# Interface changes in a minibinder against the IlvA ACT-like domain

Target, the ACT-like domain of Staphylococcus aureus biosynthetic L-threonine dehydratase IlvA: HYFILNFPQRPGALREFVNDVLGPQDDITKFEYLKKSSQNTGTVIIGIQLKDHDDLIQLKQRVNHFDPSNIYINE

Starting binder, 90 residues: STEDFMNKADDLGFKAVQKLQKMRDKGASAKKILKFVKKHKNKVLKLEKDFKKKLPNQKKGRHKYLVLPKLAILEAEALGEYIIKEQANN

Modelled complex:
């Protein structure tokens, strides 16, 4: 599963993504910058591997809370 | 101590991004960028190794403590690659 989203560049941002978006057994498979025109944010594609496939709906909800403009790419 | 680790890993990641932005502004070479990214990766891996020595032998509910150092490395690698590509298009 892949998401295109705006990732903030500030203290705590990485910790917040791990704590508030990822499920407890989810893994990151990809992190790439698509656009970096600001020092405070960047557009990224993030790959997430779910341990439990039933958690996808909740993952999408947490990603939407993190960045409401995200784009989900069905893997 | 666990919260300490999470704060340190996050801080290393953020500081690496700040340094990479400064290197971008100064027009640092691809070699210097890649060298810095590798140095950063080694720092994060050392932090993770030292933290793992302090953990009890239990894995339940600890996955996020393993993903955060990975993310700190991936973020810096991604930004380094982006800057190098940007420079190639000058």
């Amino acid at each position: 599963h892949y998401f295109i989203l705006n990732f903030p560049q500030r203290p705590g941002a990485l910790r917040e993504f791990v704590n508030d978006v990822l499920g407890p057994q989810d893994d990151i498979t990809k992190f790439e910058y698509l656009k970096k025109s600001s020092q405070n944010t960047g557009t990224v594609i993030i790959g997430i591997q779910l341990k439990d496939h039933d958690d996808l709906i909740q993952l999408k909800q947490r990603v939407n809370h993190f960045d409401p403009s995200n784009i989900y790419i069905n893997e | 101590s666990t919260e300490d680790f999470m704060n340190k890993a996050d801080d290393l990641g953020f500081k690496a991004v700040q340094k990479l932005q400064k290197m971008r502004d100064k027009g640092a070479s691809a070699k210097k960028i890649l060298k810095f990214v590798k140095k950063h990766k080694n720092k994060v891996l050392k932090l993770e190794k030292d933290f793992k020595k302090k953990l009890p032998n239990q894995k339940k509910g600890r996955h996020k403590y393993l993903v955060l150092p990975k993310l700190a490395i991936l973020e810096a690698e991604a930004l380094g690659e982006y800057i190098i590509k940007e420079q190639a298009n000058n």

The target site comprised a hydrophobic patch (Leu14, Val18, Ile28, Phe31, Tyr33) bordered by loops. Binder helix 3 covered the patch, while helix 1 lay along target Gln9 through Arg15. All structures and outcomes described here were computed, and none was measured. Below, target residues are marked as such, and all others belong to the binder. The parent sequence is the best design at the time of each trial.

## Asp10 and the face of helix 3

Trial 1 changed Asp10 to Trp, Lys64 to Phe and Leu79 to Phe, and lost heavily to the parent sequence on predicted affinity. No reliable complex emerged. Asp10 had hydrogen-bonded to the backbone of target Gly12, Leu14 and Arg15, apparently capping the start of a helix, a role that suits a carboxylate but not an indole.

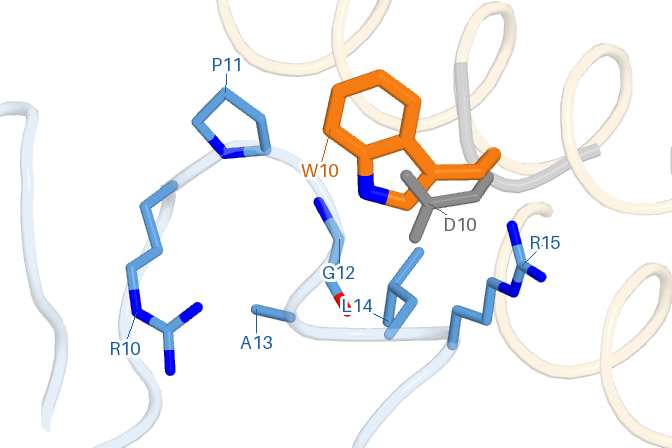
Asp10 to Trp near target Arg10 through Arg15, with the old side chain gray, the new one orange and target residues blue. Each close-up shows one of several predicted models, with close polar atoms joined by dashes; only those that persist from model to model count as bonds in the text.

Trial 2, with Asp10 to Trp, Asp25 to His and Tyr82 to Asp, gave a far weaker predicted binder. Its placement was again uncertain. The shared change cast suspicion on Trp10, although removing the Tyr82 ring from target Tyr33, Lys35 and Lys36 may also have mattered.

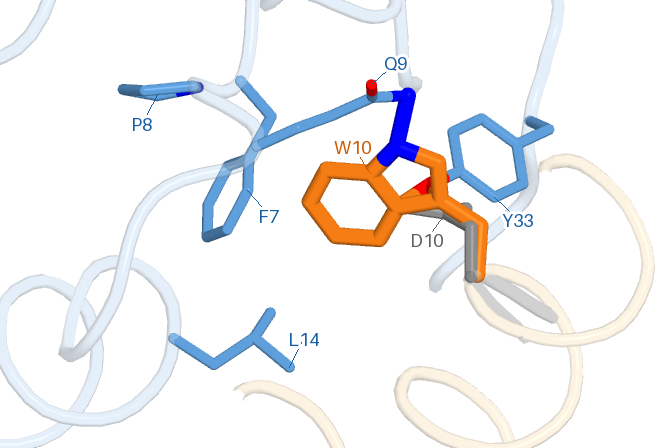
Asp10 to Trp near target Phe7, Gln9 and Tyr33, with the old binder overlaid on the new pose.

Trial 3 introduced His63 to Leu, Lys64 to Tyr, Leu71 to Met and Leu79 to Met, and the computed verdict was impaired binding. Met71 reached more of the patch and Tyr64 hydrogen-bonded to target Asn19. These gains may have been outweighed by losing the hold of His63 on target Pro24 through Asp26.

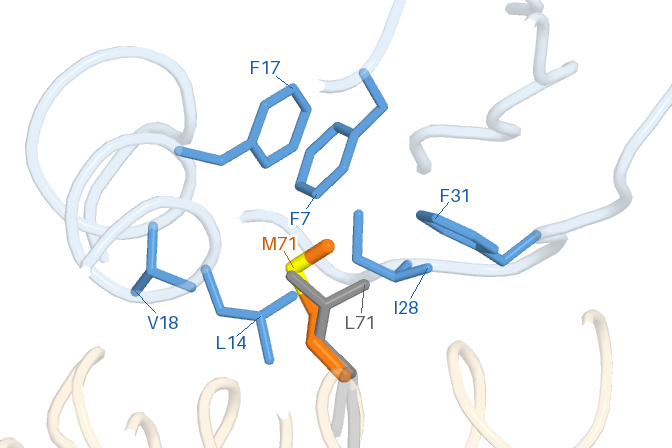
Leu71 to Met among target Leu14, Phe17, Val18, Ile28 and Phe31.

In trial 4, His63 to Lys and Leu71 to Lys left the modelled grip far looser. The binder could not be placed reliably. Leu71 had rested against target Leu14 and Phe31, where burying a charge would probably be costly.

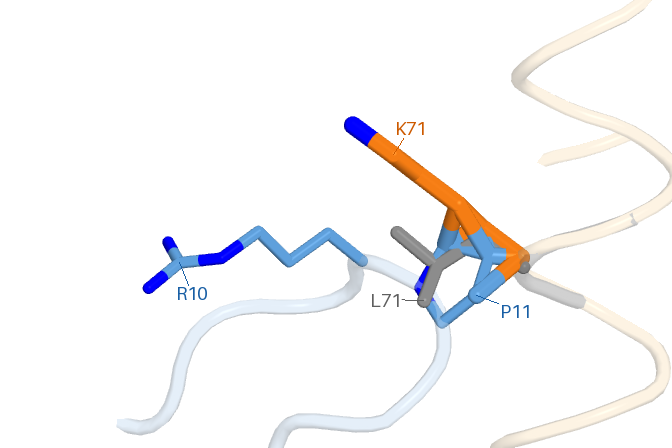
Leu71 to Lys near target Arg10 and Pro11, with the old binder overlaid on the new pose.

## Around the target's Phe31 to Lys35 strand

With Gln21 to Trp, Lys64 to Thr and Tyr82 to Ile in trial 5, predicted binding was greatly reduced. Ile82 still touched target Tyr33 but no longer reached target Lys35 or Lys36, and Arg24 lost its hydrogen bond to the latter's backbone. New Trp21 contacts with target Gln9, Ser37 and Ser38 apparently did not compensate.

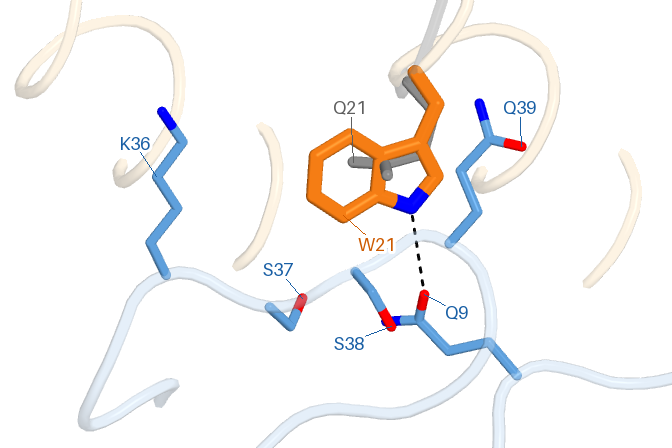
Gln21 to Trp beside target Gln9 and Lys36 through Gln39.

When the binder carried Asp4 to Lys, Gly13 to Ala, Ala78 to Ser and Tyr82 to Val in trial 6, its expected affinity fell sharply. The hydrogen bonds to target Lys36 again disappeared. Ser78 bonded to the backbone of target Tyr33 but left target Phe31, possibly a poor exchange for nonpolar packing.

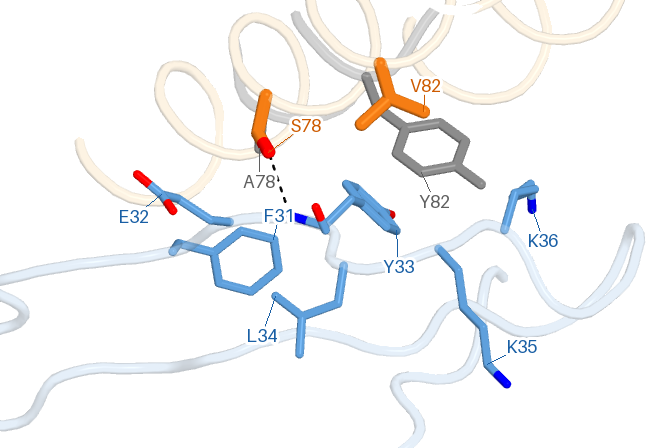
Ala78 to Ser and Tyr82 to Val along target Phe31 through Lys36.

Trial 7 changed Pro56 to Glu, Glu75 to Ile and Tyr82 to Asn, and roughly tied on predicted affinity, so the parent sequence stayed. Asn82 touched only target Tyr33, while Ile75 added packing against target Phe7 and Tyr33. Replacing a charge beside the hydrophobic patch may have offset the lost ring.

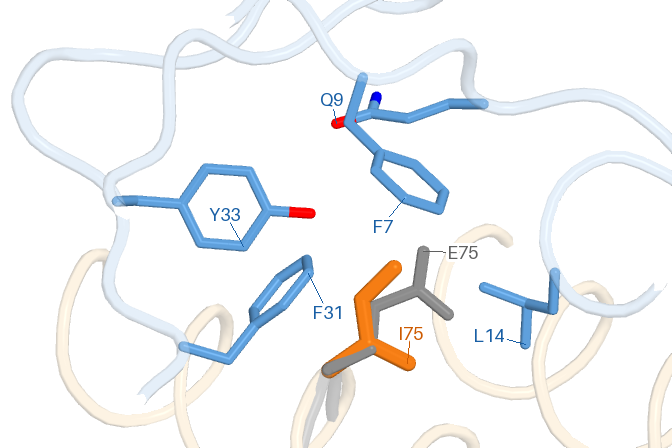
Glu75 to Ile among target Phe7, Leu14, Phe31 and Tyr33.

Trial 8, with Leu71 to Trp and Ala78 to Phe, produced a much weaker predicted binder. No dependable binding arrangement was found. Both original side chains had lain against target Phe31, and the large rings probably overfilled that space.

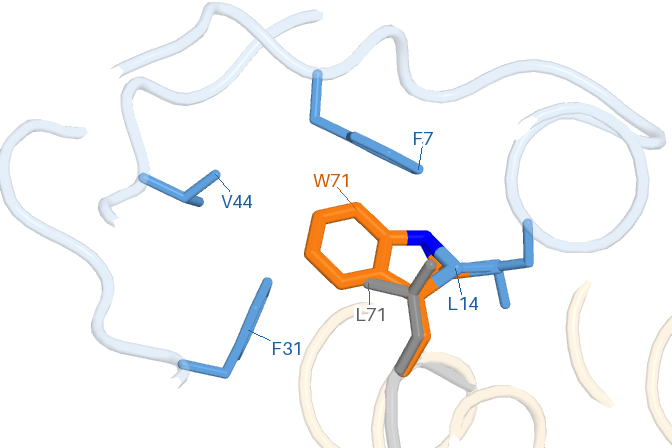
Leu71 to Trp near target Phe7, Leu14, Phe31 and Val44, with the old binder overlaid on the new pose.

Trial 9 introduced Phe14 to Tyr, Asn57 to Gly and Glu75 to Gln, and the computed verdict was improved binding. Tyr14 preserved the packing on target Gln9, Arg10 and Pro11, and Gly57 lay outside the interface. Gln75 shed a charge and hydrogen-bonded to target Tyr33, a plausible source of the gain. This variant became the parent sequence.

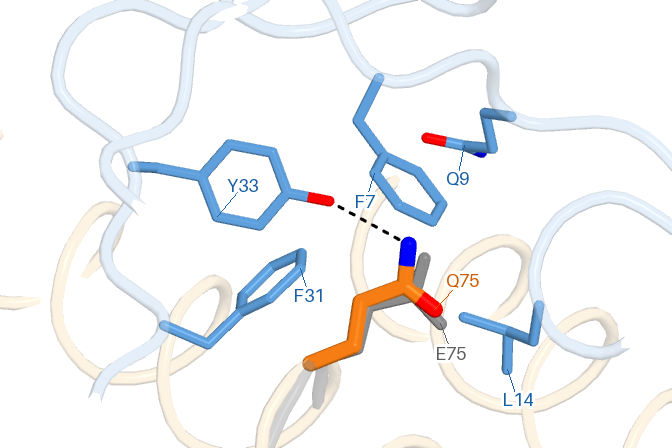
Glu75 to Gln among target Leu14, Phe31 and Tyr33.

In trial 10, Ala78 to Asn and Tyr82 to Asn loosened the modelled grip. Both asparagines hydrogen-bonded to the backbone of target Tyr33, but these positions gave up packing on target Phe31, Tyr33, Lys35 and Lys36. Polar bonds seemed a poor substitute here.

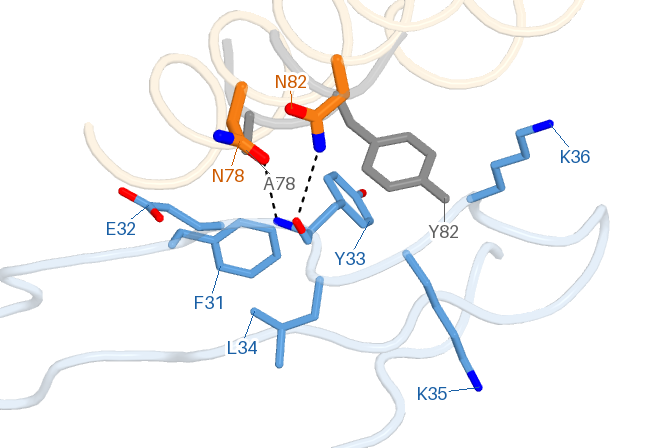
Ala78 to Asn and Tyr82 to Asn along target Phe31 through Lys36.

## The central patch and its rim

With Val17 to Gln and Lys64 to Gln in trial 11, predicted binding was roughly maintained. Gln17 hydrogen-bonded to target Gln9 and Tyr33, and Gln64 to the backbone of target Val18. Gln75 meanwhile lost its bond to target Tyr33, perhaps cancelling the benefit. Neither change was kept.

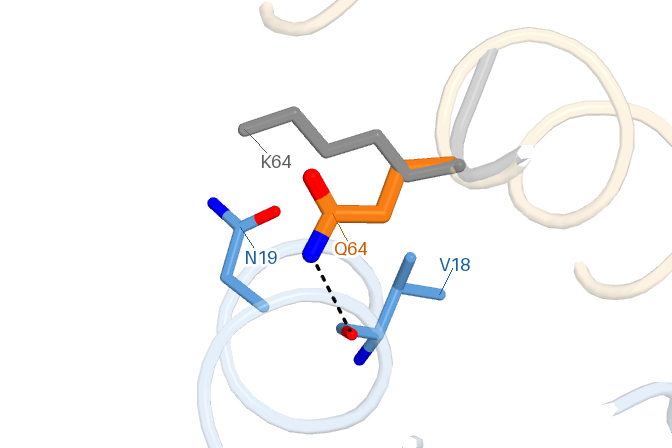
Lys64 to Gln beside target Val18 and Asn19.

When the binder carried Val67 to Ile, Gln75 to Ile, Ala78 to Asn and Tyr82 to Asn in trial 12, its expected affinity fell. Ile67 extended to target Asp27, but Ile75 could not hydrogen-bond to target Tyr33, and the asparagines repeated the packing losses of trial 10.

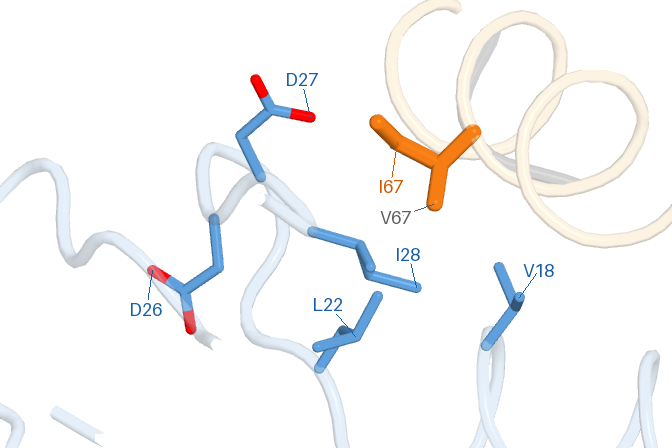
Val67 to Ile beside target Asp27 and Ile28.

Trial 13 changed Arg62 to Lys and Leu71 to Phe, and lost to the parent sequence on predicted affinity. Position 62 made no lasting contact in either form. Phe71 additionally reached target Phe7 and Val18, but Ala78 left target Glu32 and Leu79 left target Lys36, suggesting that the ring disturbed the seating of helix 3.

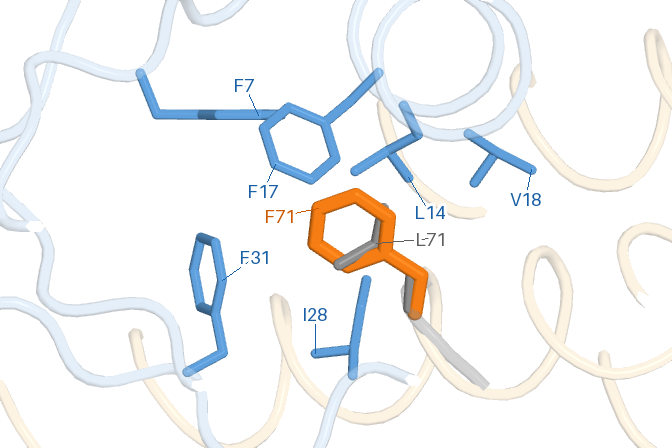
Leu71 to Phe among target Phe7, Leu14, Phe17, Val18, Ile28 and Phe31.

Trial 14, with Tyr14 to Phe and Gln75 to Glu, gave a weaker predicted binder. Position 14 kept its contacts, whereas position 75 lost its hydrogen bond to target Tyr33. Because Gly57 remained, this reversal implicated one or both of these positions in the gain of trial 9, without separating them.

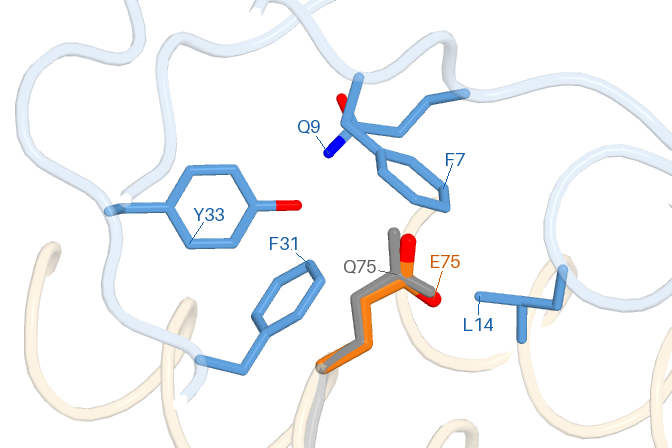
Gln75 to Glu among target Leu14, Phe31 and Tyr33.

## The flanking loops and the binder's periphery

Trial 15 introduced Asp10 to Glu, Tyr14 to Ile, His63 to Lys and Gln75 to Ile, and the computed verdict was impaired binding. Glu10 preserved the helix cap, and Ile14 still covered target Gln9 through Pro11. The cost may have come from losing the Tyr14 ring, or the hydrogen bonds from His63 to target Asp26 and from Gln75 to target Tyr33.

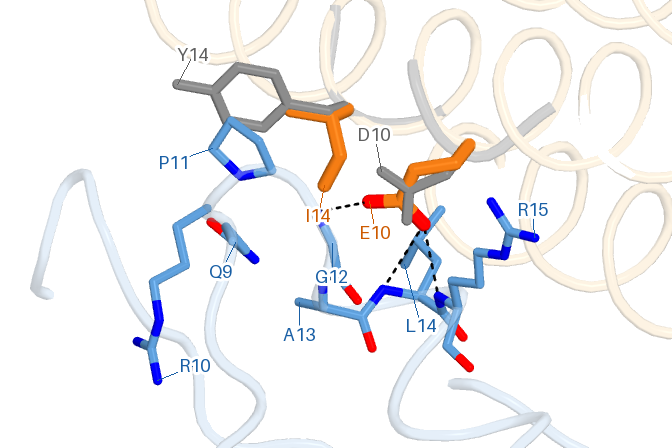
Asp10 to Glu and Tyr14 to Ile along target Gln9 through Arg15.

In trial 16, Arg24 to Trp and His63 to Lys left the modelled grip about as tight as before. Trp24 packed against target Lys36 in place of a hydrogen bond, and position 63 traded its bond to target Asp26 for a main-chain bond to target Pro24. These exchanges seemed to balance and were not carried forward.

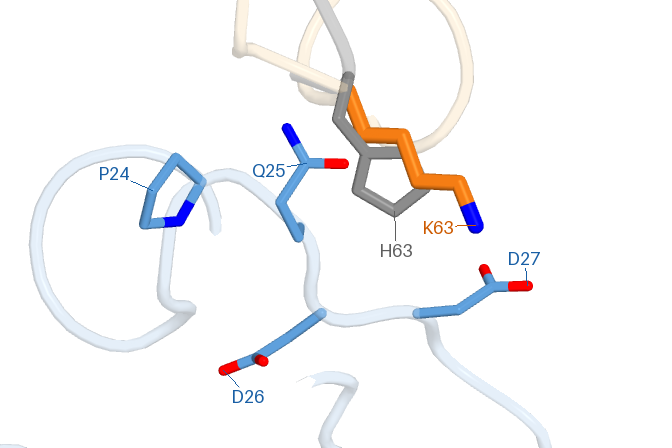
His63 to Lys beside target Pro24 through Asp27.

With Leu34 to Glu and Pro56 to Lys in trial 17, predicted binding was slightly enhanced. Neither position 34 in helix 2 nor position 56 in a loop engaged the target steadily, so contacts did not explain the gain. The variant became the parent sequence.

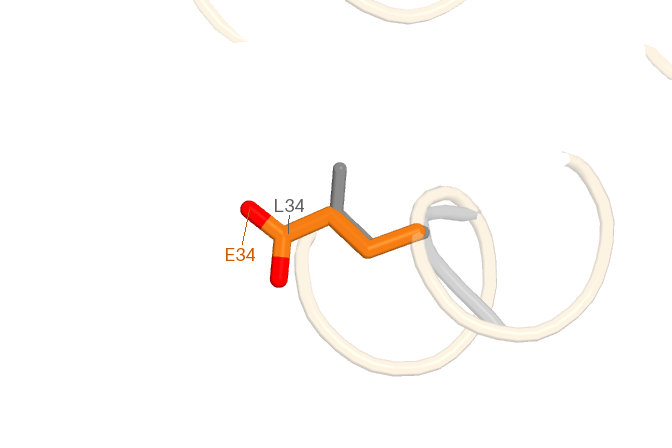
Leu34 to Glu, with no target residue close enough to show.

When the binder carried Glu3 to Asp, Gly13 to Trp, Leu71 to Met and Tyr82 to Val in trial 18, its expected affinity fell steeply. Trp13 met target Phe7, Gln9, Ala13 and Leu14, and Met71 spread across the patch. However, Val82 disengaged and Ala78 left target Phe31, so the added bulk and smaller residue 82 may together have unseated the end of helix 3.

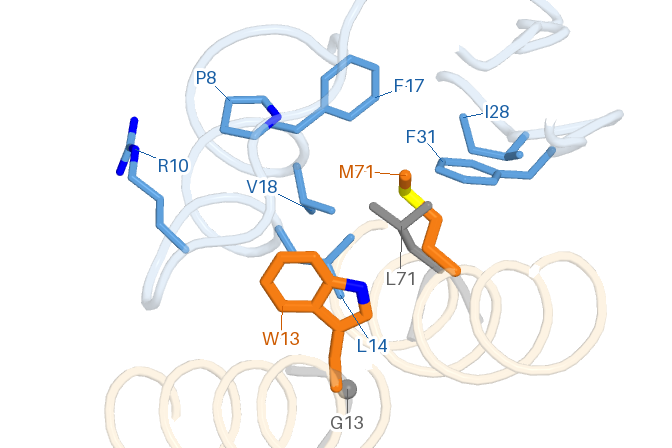
Leu71 to Met and Gly13 to Trp near target Arg10, Leu14, Phe17, Ile28 and Phe31.

Trial 19 changed Ser1 to Gly, Asp4 to Glu, Leu55 to Met and Pro69 to Ala, and beat the parent sequence on predicted affinity. None of these positions made lasting target contact. Removing a proline may have steadied helix 3, although that change was not tested alone. All were kept.

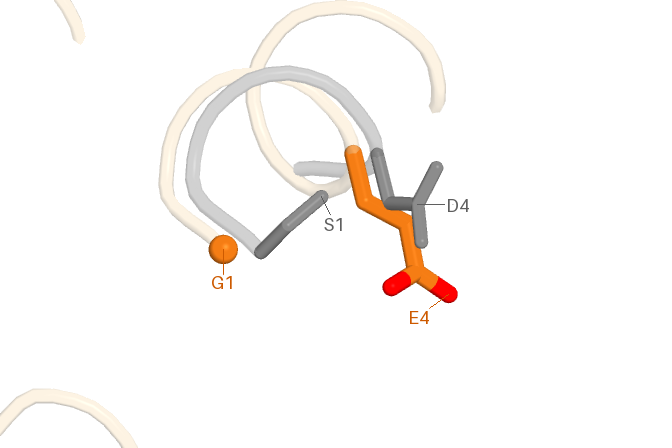
Ser1 to Gly and Asp4 to Glu, with no target residue close enough to show.

## The whole interface

The best design combined the changes of trials 9, 17 and 19, and was predicted to bind far better than the start, with a confidently modelled interface.

Final binder: GTEEFMNKADDLGYKAVQKLQKMRDKGASAKKIEKFVKKHKNKVLKLEKDFKKKMKGQKKGRHKYLVLAKLAILQAEALGEYIIKEQANN

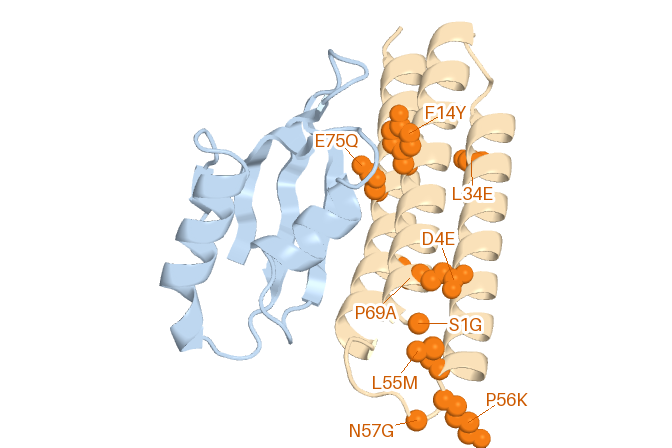
The final complex, with the target pale blue, the binder pale orange and side chains that differ from the start as orange spheres.

Since changes always came in groups, preferences at single positions remained inferences. On helix 1, the predictions favored Asp10 capping the target helix near Leu14 and an aromatic Tyr14 over target Gln9 through Pro11. On helix 3, they favored a medium-sized aliphatic Leu71 on the patch, a neutral Gln75 bonded to target Tyr33, a small Ala78 against the strand and a Tyr82 ring reaching target Lys36, although one variant tolerated its loss. Leu68 on the patch and the salt bridge from Lys70 to target Asp27 persisted but were never varied, while positions 17, 24, 63 and 64 accepted some substitutions.

The predictions disfavored variants with tryptophan at 10 or 13, a charge or ring at 71, or a larger or polar residue at 78. Extra contacts alone were a poor guide, and the favored designs kept the existing fit while making modest changes at the interface and in the scaffold behind it.